The target is a transcription factor zinc-finger domain-containing protein from an unclassified Massilia.

Target sequence: MEAYWYKVCPRCDGQGRLVICKRSDNGALFFHCDECEAAWNTAPEIGDPGKVFMGLDIPATRAGMDDIARHGWTQYAKKPYHK

Starting antibody Fv, with heavy and light chains each numbered sequentially: VH: QVQLQQSDAELVKPGASVKISCKASGYTYKKYFMHWVKQKPEQGLEWIGYIYFYNGNTKYNEKFKGKATLTADKSSSTAYMQLNSLTSEDSAVYFCKMSGYDYWGQGTTLTVSS VL: DIVMTQSQKFMSTSLGNRVSVTCKASQNIDNNLAWFQQKPGQSPKTLIYSASYRVSGVPDRFTGSGSGTDFTLTINNVQSEDLAEYFCQQYEDKTLTFGGGTKLEIK

Here is the predicted structure of the unmutated complex.
């Protein structure tokens, strides 16, 4: 199953990539940095230190294209993730 | 509140080595990068490299390979930068910066003079 | 490496004026650009990230714009405390690079 990432993480100064992930509890999508673990619930909030959360309290998986399309997030899923 | 405290200014002779420290306090999360940045008087900023505090992995600007060595001590939450074979071109203020927006150390002035 | 160019090394203005600091990237960096303010004798402070988003606590008179290769930091209603050097920095590439800086003087 292919996963996707949107942009480099502004919190870790570009060292990580924001992977599109799905919460296991409710299926909501979010962006998660694969290095510093910073996460944001929506694209406009990316980088906002007031909206960031670190480390998940709830299990999550990488989102596939079916989930991404279902949520109307195809505009963010332009880069395949192979890490 | 996160605070980065760097070691005191150094005055050294050419050819020596120096080790600059950067101690993090008020932050318990380990998955962060500590960046090091050089600023010469009247000149811009140069990125030296980082150490990923979680696992010790490093990346260097090619210009600084062989000049700088980055290490970290997890138990003391302290990052170190060693500069070798010092010349007057190494005279600068050196900053540590934790990954994040406003986590900079206060700077350490290094003066290399004969 | 991605070269960041700030063509103006010095700028002089008066209180209340509007100034624009420019930064050009040698290749497309999308919006992966930060602006820093460094007052004399101090460490840098982040003003803007993602080209246009202000860090919390940064006054509204600082605005960032641009994407791709051409970026601008605009300071409206310049205040005496804005005496500083301003740097752009790209984080599109893992090797971080800074612009050469622009020193703002206030007459």
């Amino acid at each position: 199953m292919e996963a996707y990432w949107y942009k480099v993480c502004p919190r870790c100064d570009g060292q990580g990539r924001l992977v599109i992930c799905k919460r296991s509890d409710n299926g909501a999508l979010f962006f998660h940095c694969d290095e510093c673990e910073a996460a944001w619930n929506t694209a406009p909030e990316i980088g906002d230190p007031g909206k960031v959360f670190m480390g998940l309290d709830i299990p999550a998986t990488r989102a596939g294209m079916d989930d991404i399309a279902r949520h109307g997030w195809t505009q963010y899923a332009k880069k395949p993730y192979h890490k | 509140q996160v605070q980065l405290q760097q070691s005191d200014a150094e005055l050294v002779k050419p050819g020596a080595s120096v080790k600059i420290s950067c101690k993090a306090s008020g932050y318990t999360y380990k998955k962060y990068f500590m960046h090091w940045v050089k600023q010469k008087p009247e000149q811009g900023l140069e990125w030296i490299g980082y150490i990923y505090f979680y696992n010790g992995n490093t990346k260097y600007n090619e210009k600084f390979k062989g000049k700088a060595t980055l290490t970290a001590d997890k138990s003391s939450s302290t990052a170190y930068m060693q500069l070798n074979s010092l010349t007057s071109e190494d005279s600068a203020v050196y900053f540590c910066k934790m990954s994040g927006y406003d986590y900079w150390g206060q700077g350490t002035t290094l003066t290399v003079s004969s | 490496d991605i070269v960041m160019t700030q063509s103006q090394k010095f700028m002089s203005t008066s209180l209340g004026n509007r100034v624009s600091v420019t930064c050009k990237a040698s290749q497309n960096i999308d919006n992966n650009l930060a602006w820093f303010q460094q007052k004399p004798g101090q460490s840098p402070k982040t003003l803007i990230y993602s080209a246009s988003y202000r860090v919390s606590g940064v006054p509204d008179r600082f605005t960032g714009s641009g994407s791709g290769t051409d970026f601008t930091l605009t300071i409206n209603n310049v205040q005496s405390e804005d005496l500083a050097e301003y740097f752009c920095q790209q984080y599109e590439d893992k090797t971080l690079t800074f612009g050469g800086g622009t020193k703002l003087e206030i007459k």

All structures and binding outcomes here are computed predictions, not measurements.

Does heavy p.Phe33Met/p.Tyr101Phe with light p.Tyr49His disrupt the binder's association with the target? No, predicted association is about the same, and the starting design remains the incumbent. Heavy Met33 keeps target Cys12 but loses Gln15 and Glu35, and light His49 drops a hydrogen bond to the target's Asp48 backbone. Other contacts may compensate: heavy Phe101 settles against target Pro10, and light Tyr53 bonds to target Asp48.

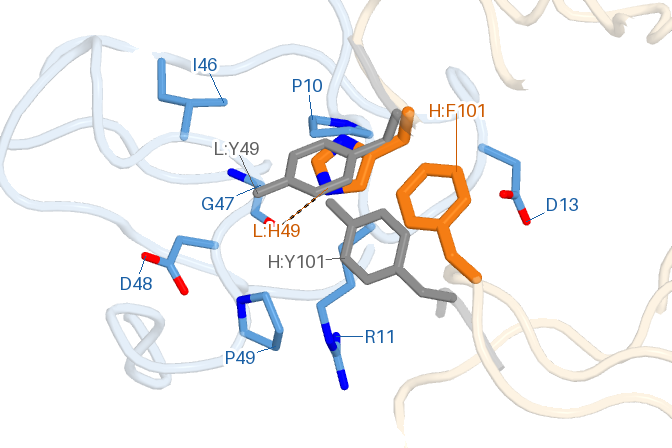
Light p.Tyr49His and heavy p.Tyr101Phe, old side chains gray and new orange, near target Pro10, Gly47 and Asp48 in blue. In every panel, a dashed line is a polar contact in that particular model; the discussion ignores those that don't recur across predictions.

What does light p.Tyr53Phe/p.Tyr91Arg mean for target engagement? Probably no real change, so the incumbent stays. Light Tyr91 lies across target Val8, Pro10, Asp13 and Gly14. Arginine reaches only Asp13, but its salt bridge there may offset the lost packing and hydrogen bonds lost elsewhere. Light Phe53, like the tyrosine, only grazes the target.

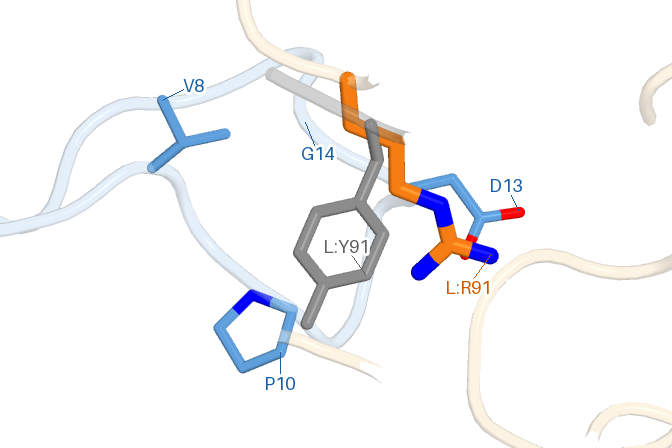
Light p.Tyr91Arg beside target Val8, Pro10, Asp13 and Gly14.

Does heavy p.His35Asn with light p.Asn32Gln leave binding intact? No, it impairs predicted binding. Heavy Asn35 still hydrogen-bonds to target Asp13, and light Gln32 still rests on target Val8. Light Lys94 loses its packing against target Gln15, but new contacts appear elsewhere, so the decline has no clear explanation.

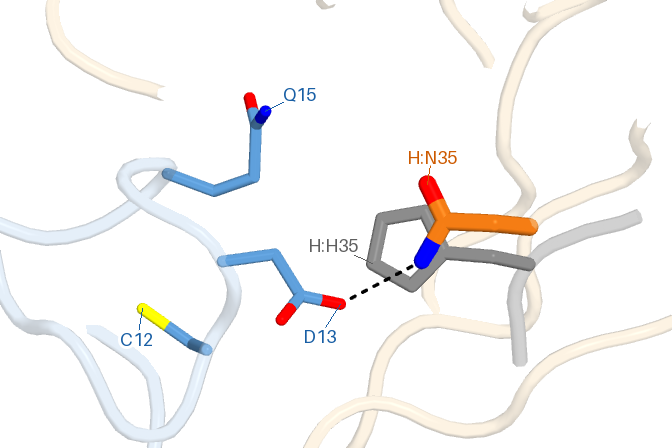
Heavy p.His35Asn near target Cys12, Asp13 and Gln15.

Does heavy p.Gly100Arg with light p.Tyr91Leu make a better binder? No, a far worse one is predicted, and it cannot be placed reliably on the target. Heavy Gly100 bonds backbone to backbone with target Arg11, where another arginine could bring crowding and repulsion. Leucine also removes the broad ring of light Tyr91. Either swap could be responsible.

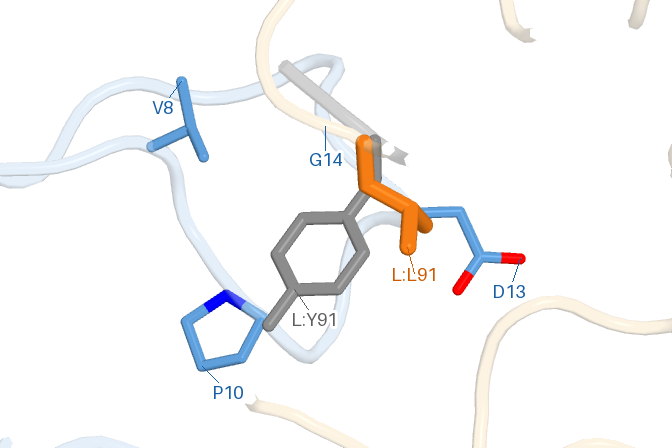
Light p.Tyr91Leu with target Val8, Pro10, Asp13 and Gly14.

Does heavy p.His35Phe with light p.Tyr53Lys disrupt association? No, modelled association is promoted, and this design becomes the incumbent. Heavy Phe35 trades a hydrogen bond to target Asp13 for packing against Asp13 and Gln15. Where light Tyr53 merely brushed target Pro44, the flexible lysine donates hydrogen bonds to the backbone of Pro44 and Ile46. Both may help, and this round cannot separate them.

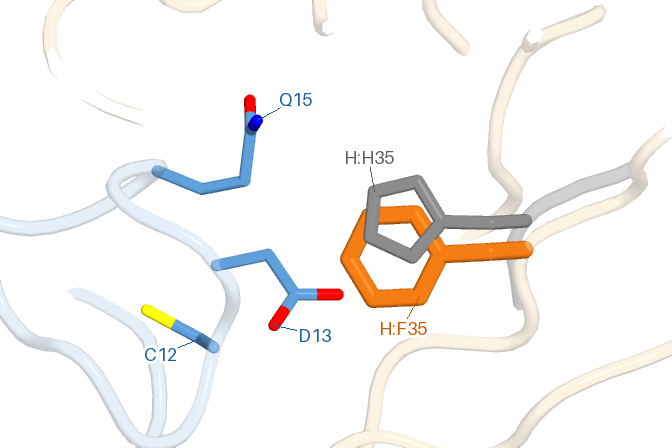
Heavy p.His35Phe near target Cys12, Asp13 and Gln15.

How does heavy p.Phe35Ile/p.Tyr101Lys affect engagement? Probably it becomes far weaker. Heavy Ile35 keeps target Asp13 but no longer reaches Gln15. In the incumbent, heavy Tyr101 lies against target Pro10, Gly47 and Pro49 and bonds to the Gly47 backbone, whereas lysine finds no lasting contact. Prolines and glycine plausibly suit an aromatic face better than a charged chain.

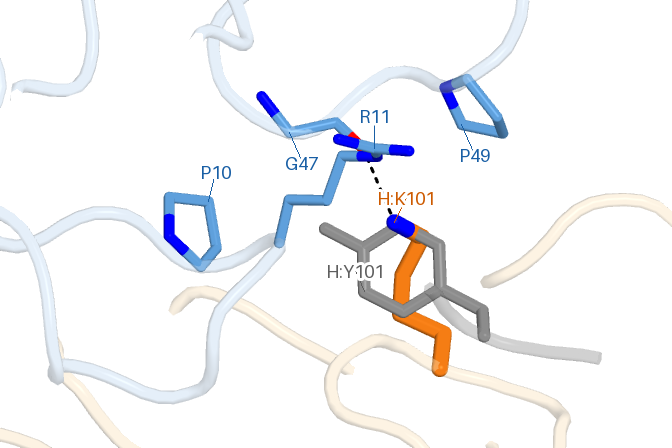
Heavy p.Tyr101Lys among target Pro10, Arg11, Gly47 and Pro49.

Does light p.Tyr49Asn/p.Leu96Tyr leave binding intact? No, binding is predicted to suffer. Light Asn49 loses the ring's packing on target Gly47 and shifts its backbone bond from Asp48 to Gly47. Light Tyr96 adds hydrogen bonds to target Asp13 and Gln15, but heavy Phe35 loses target Gln15 and heavy Tyr101 its bond to target Gly47. The new polar contacts apparently fail to repay these losses.

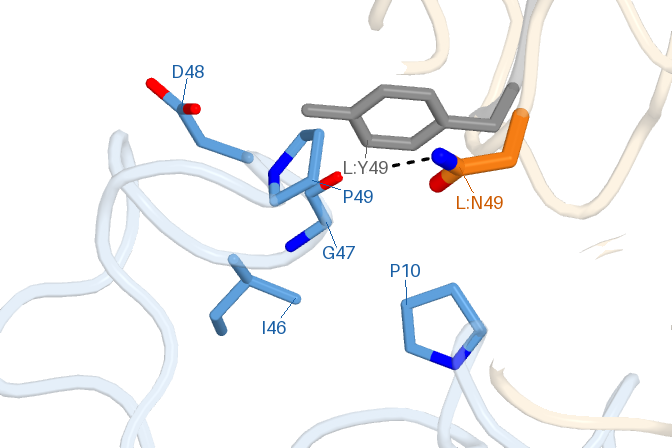
Light p.Tyr49Asn beside target Gly47, Asp48 and Pro49.

Does heavy p.Tyr27Gly/p.Phe33Asp/p.Tyr101Ile improve the binder? No, it is predicted to be much worse, with no trustworthy bound arrangement. The swaps remove the rings that met target Arg11, the patch around Cys12 and Glu35, and the prolines near Gly47, respectively. Heavy Asp33 might also repel target Glu35, though no single swap can be blamed.

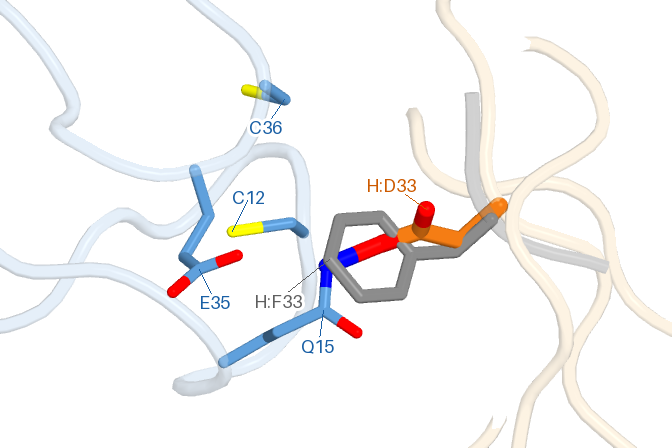
Heavy p.Phe33Asp with target Cys12, Gln15, Glu35 and Cys36.

Does light p.Asn32Asp/p.Val55Leu disrupt association? No, association is expected to strengthen, and both swaps join the incumbent. Light Asp32, nearly the same shape as asparagine, keeps target Val8 and adds a salt bridge to Lys7. Light Leu55 reaches target Pro49, where the shorter valine made no consistent contact. Matching charge and extra reach are both plausible contributors.

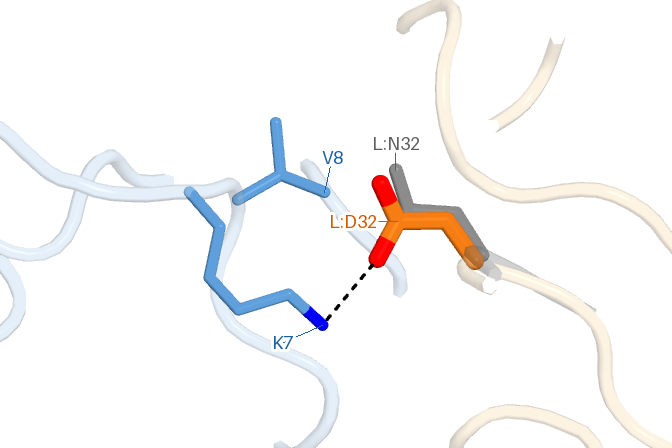
Light p.Asn32Asp beside target Lys7 and Val8.

What follows for engagement from heavy p.Ser99Asp with light p.Tyr91Val? Probably much weaker engagement. Heavy Asp99 keeps target Cys12 and gains a salt bridge to Arg11, but light Val91 retains only target Asp13, giving up Val8, Pro10 and Gly14. The lost coverage may outweigh the new charge pair, or the aspartate may itself be costly to bury.

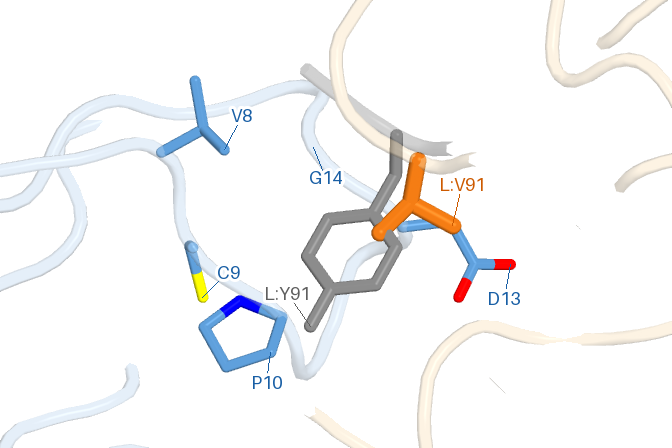
Light p.Tyr91Val near target Val8, Pro10, Asp13 and Gly14.

Does heavy p.Tyr29Phe/p.Tyr52Phe with light p.Ser50Asn leave binding intact? Yes, and predicted binding improves, making this the incumbent. Light Ser50 hardly reached target Pro10; asparagine sits against it and hydrogen-bonds to Lys7 and the Ile46 backbone. Heavy Phe29 keeps target Met54, while heavy Phe52 loses the bond to the target's Glu35 backbone and light Lys53 loses its backbone bonds. Light Asn50 adds the new contacts, but its effect is not isolated.

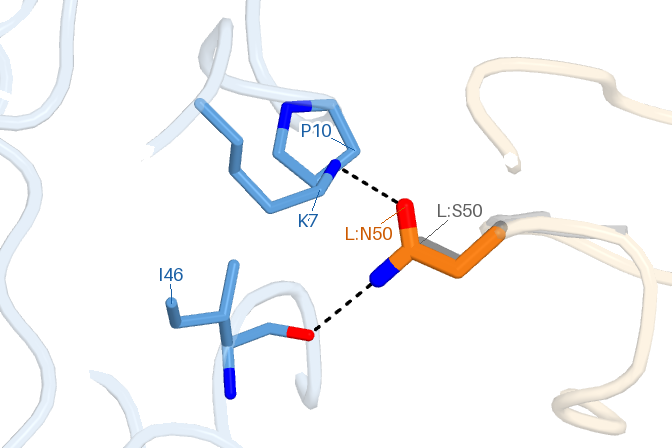
Light p.Ser50Asn among target Lys7, Pro10 and Ile46.

Does heavy p.Phe33Met with light p.Leu55Ala make a better binder? No, the prediction is a far worse one. Heavy Met33 loses target Glu35, and light Ala55 falls short of target Pro49. The same methionine was tolerated in the first round, which points toward alanine, although the accompanying swaps there may have masked a cost.

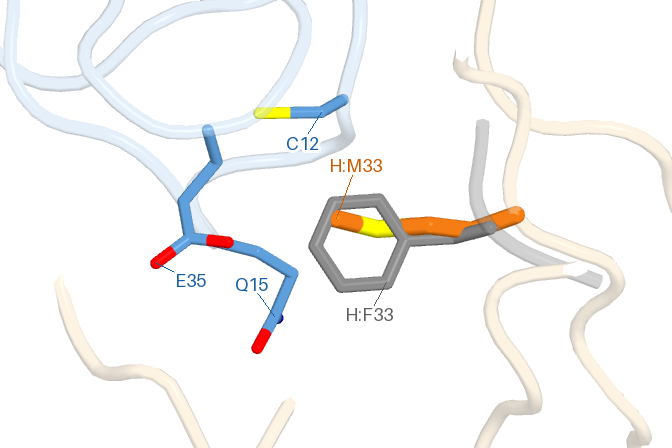
Heavy p.Phe33Met near target Cys12, Gln15 and Glu35.

Does light p.Asp32Lys/p.Leu96Met disrupt association? Yes, modelled association is severely disrupted. Light Lys32 replaces the salt bridge to target Lys7 with a close pairing of positive charges, and light Asn31 and Asn50 lose their bonds to that lysine. Light Met96 touches target Asp13 as leucine did, so repulsion seems the likelier cause.

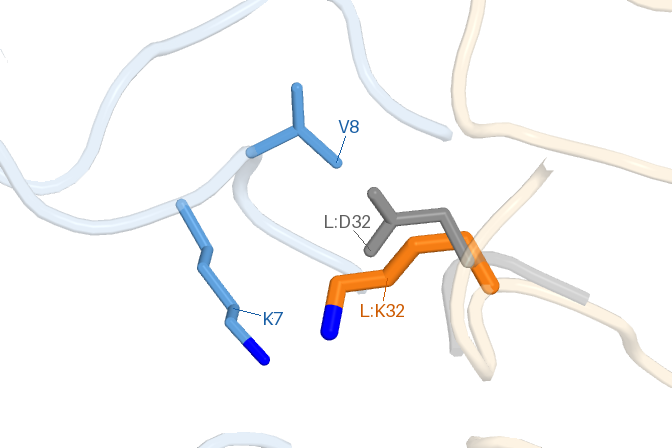
Light p.Asp32Lys beside target Lys7 and Val8.

What is the consequence of heavy p.Phe35Tyr with light p.Tyr91Trp? Probably far weaker engagement. Heavy Tyr35 gains a bond to the target's Cys12 backbone but loses Gln15. Light Trp91 and Asp32 both lose target Val8, and light Asn50 parts from target Lys7 and Pro10. The larger side chains may unsettle a snug fit.

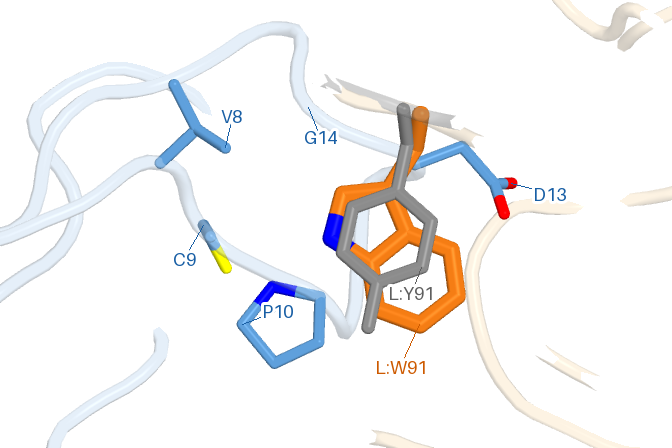
Light p.Tyr91Trp with target Val8, Pro10, Asp13 and Gly14.

Does heavy p.Ser99Phe with light p.Tyr49Thr leave binding intact? No, it greatly impairs predicted binding. Heavy Phe99 leans on target Arg11 instead of Cys12, perhaps for lack of room. Light Thr49 only skims target Gly47 and loses the Asp48 backbone bond, while heavy Tyr101 loses its bond to target Gly47.

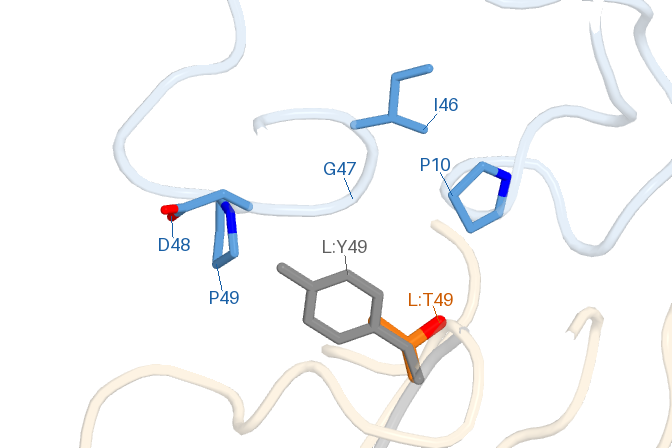
Light p.Tyr49Thr near target Pro10, Gly47 and Asp48.

Does light p.Asp32Gln/p.Tyr49His make a better binder? No, a much worse one is expected. Light Gln32 touches target Lys7 without a salt bridge, and light His49 keeps target Gly47 but misses Asp48. Light Asn50 and Leu55 also lose contacts. The histidine was tolerated in the first round, so the lost charge is a reasonable, unproven suspect.

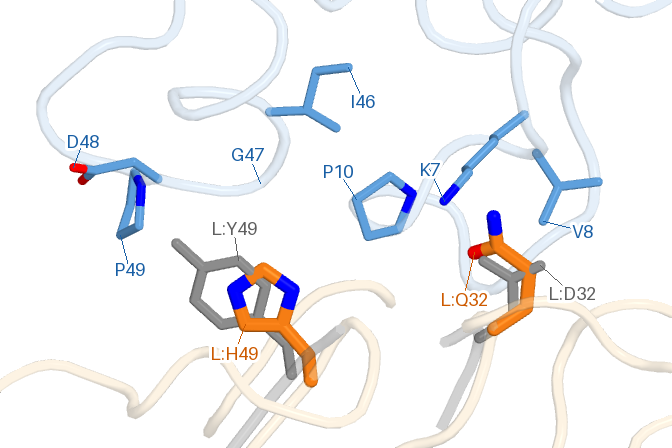
Light p.Asp32Gln/p.Tyr49His with target Lys7, Val8, Gly47 and Asp48.

The best design is the incumbent from round eleven, predicted to bind far better than the start. It carries heavy p.Tyr29Phe/p.His35Phe/p.Tyr52Phe and light p.Asn32Asp/p.Ser50Asn/p.Tyr53Lys/p.Val55Leu.

Its sequence: VH: QVQLQQSDAELVKPGASVKISCKASGYTFKKYFMFWVKQKPEQGLEWIGYIFFYNGNTKYNEKFKGKATLTADKSSSTAYMQLNSLTSEDSAVYFCKMSGYDYWGQGTTLTVSS VL: DIVMTQSQKFMSTSLGNRVSVTCKASQNIDNDLAWFQQKPGQSPKTLIYNASKRLSGVPDRFTGSGSGTDFTLTINNVQSEDLAEYFCQQYEDKTLTFGGGTKLEIK

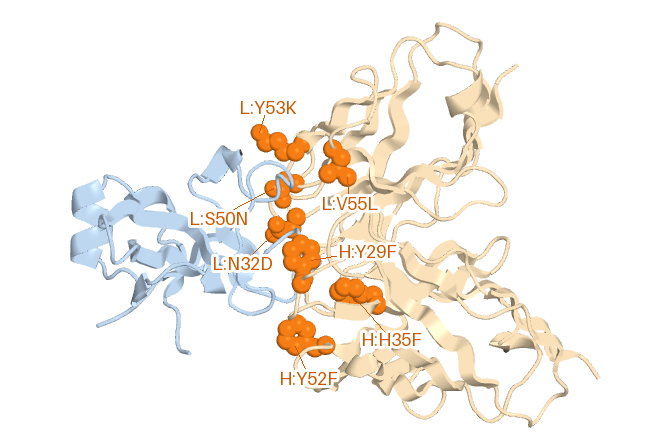
The final complex, with the target pale blue, the binder pale orange and side chains that differ from the start as orange spheres.

The predictions favor a binder that meets target Lys7 with an acid at light 32 and hydrogen-bonding amides at light 31 and 50. Along target Val8 to Gln15, they favor tyrosine at light 91, phenylalanines at heavy 33 and 35, and small residues at heavy 99 and 100, with heavy Lys97 pairing with target Asp13. Target Gly47 to Pro49 is best served by tyrosines at heavy 101 and light 49, which both pack and bond to backbone, and by leucine's reach at light 55.

Because the swaps come in groups, each preference is an inference. With that caution, the predictions argue against a positive or neutral residue at light 32, bulk at heavy 99 or 100, a short side chain at light 55, and trading well-seated rings for smaller aliphatic or polar groups, or for larger rings.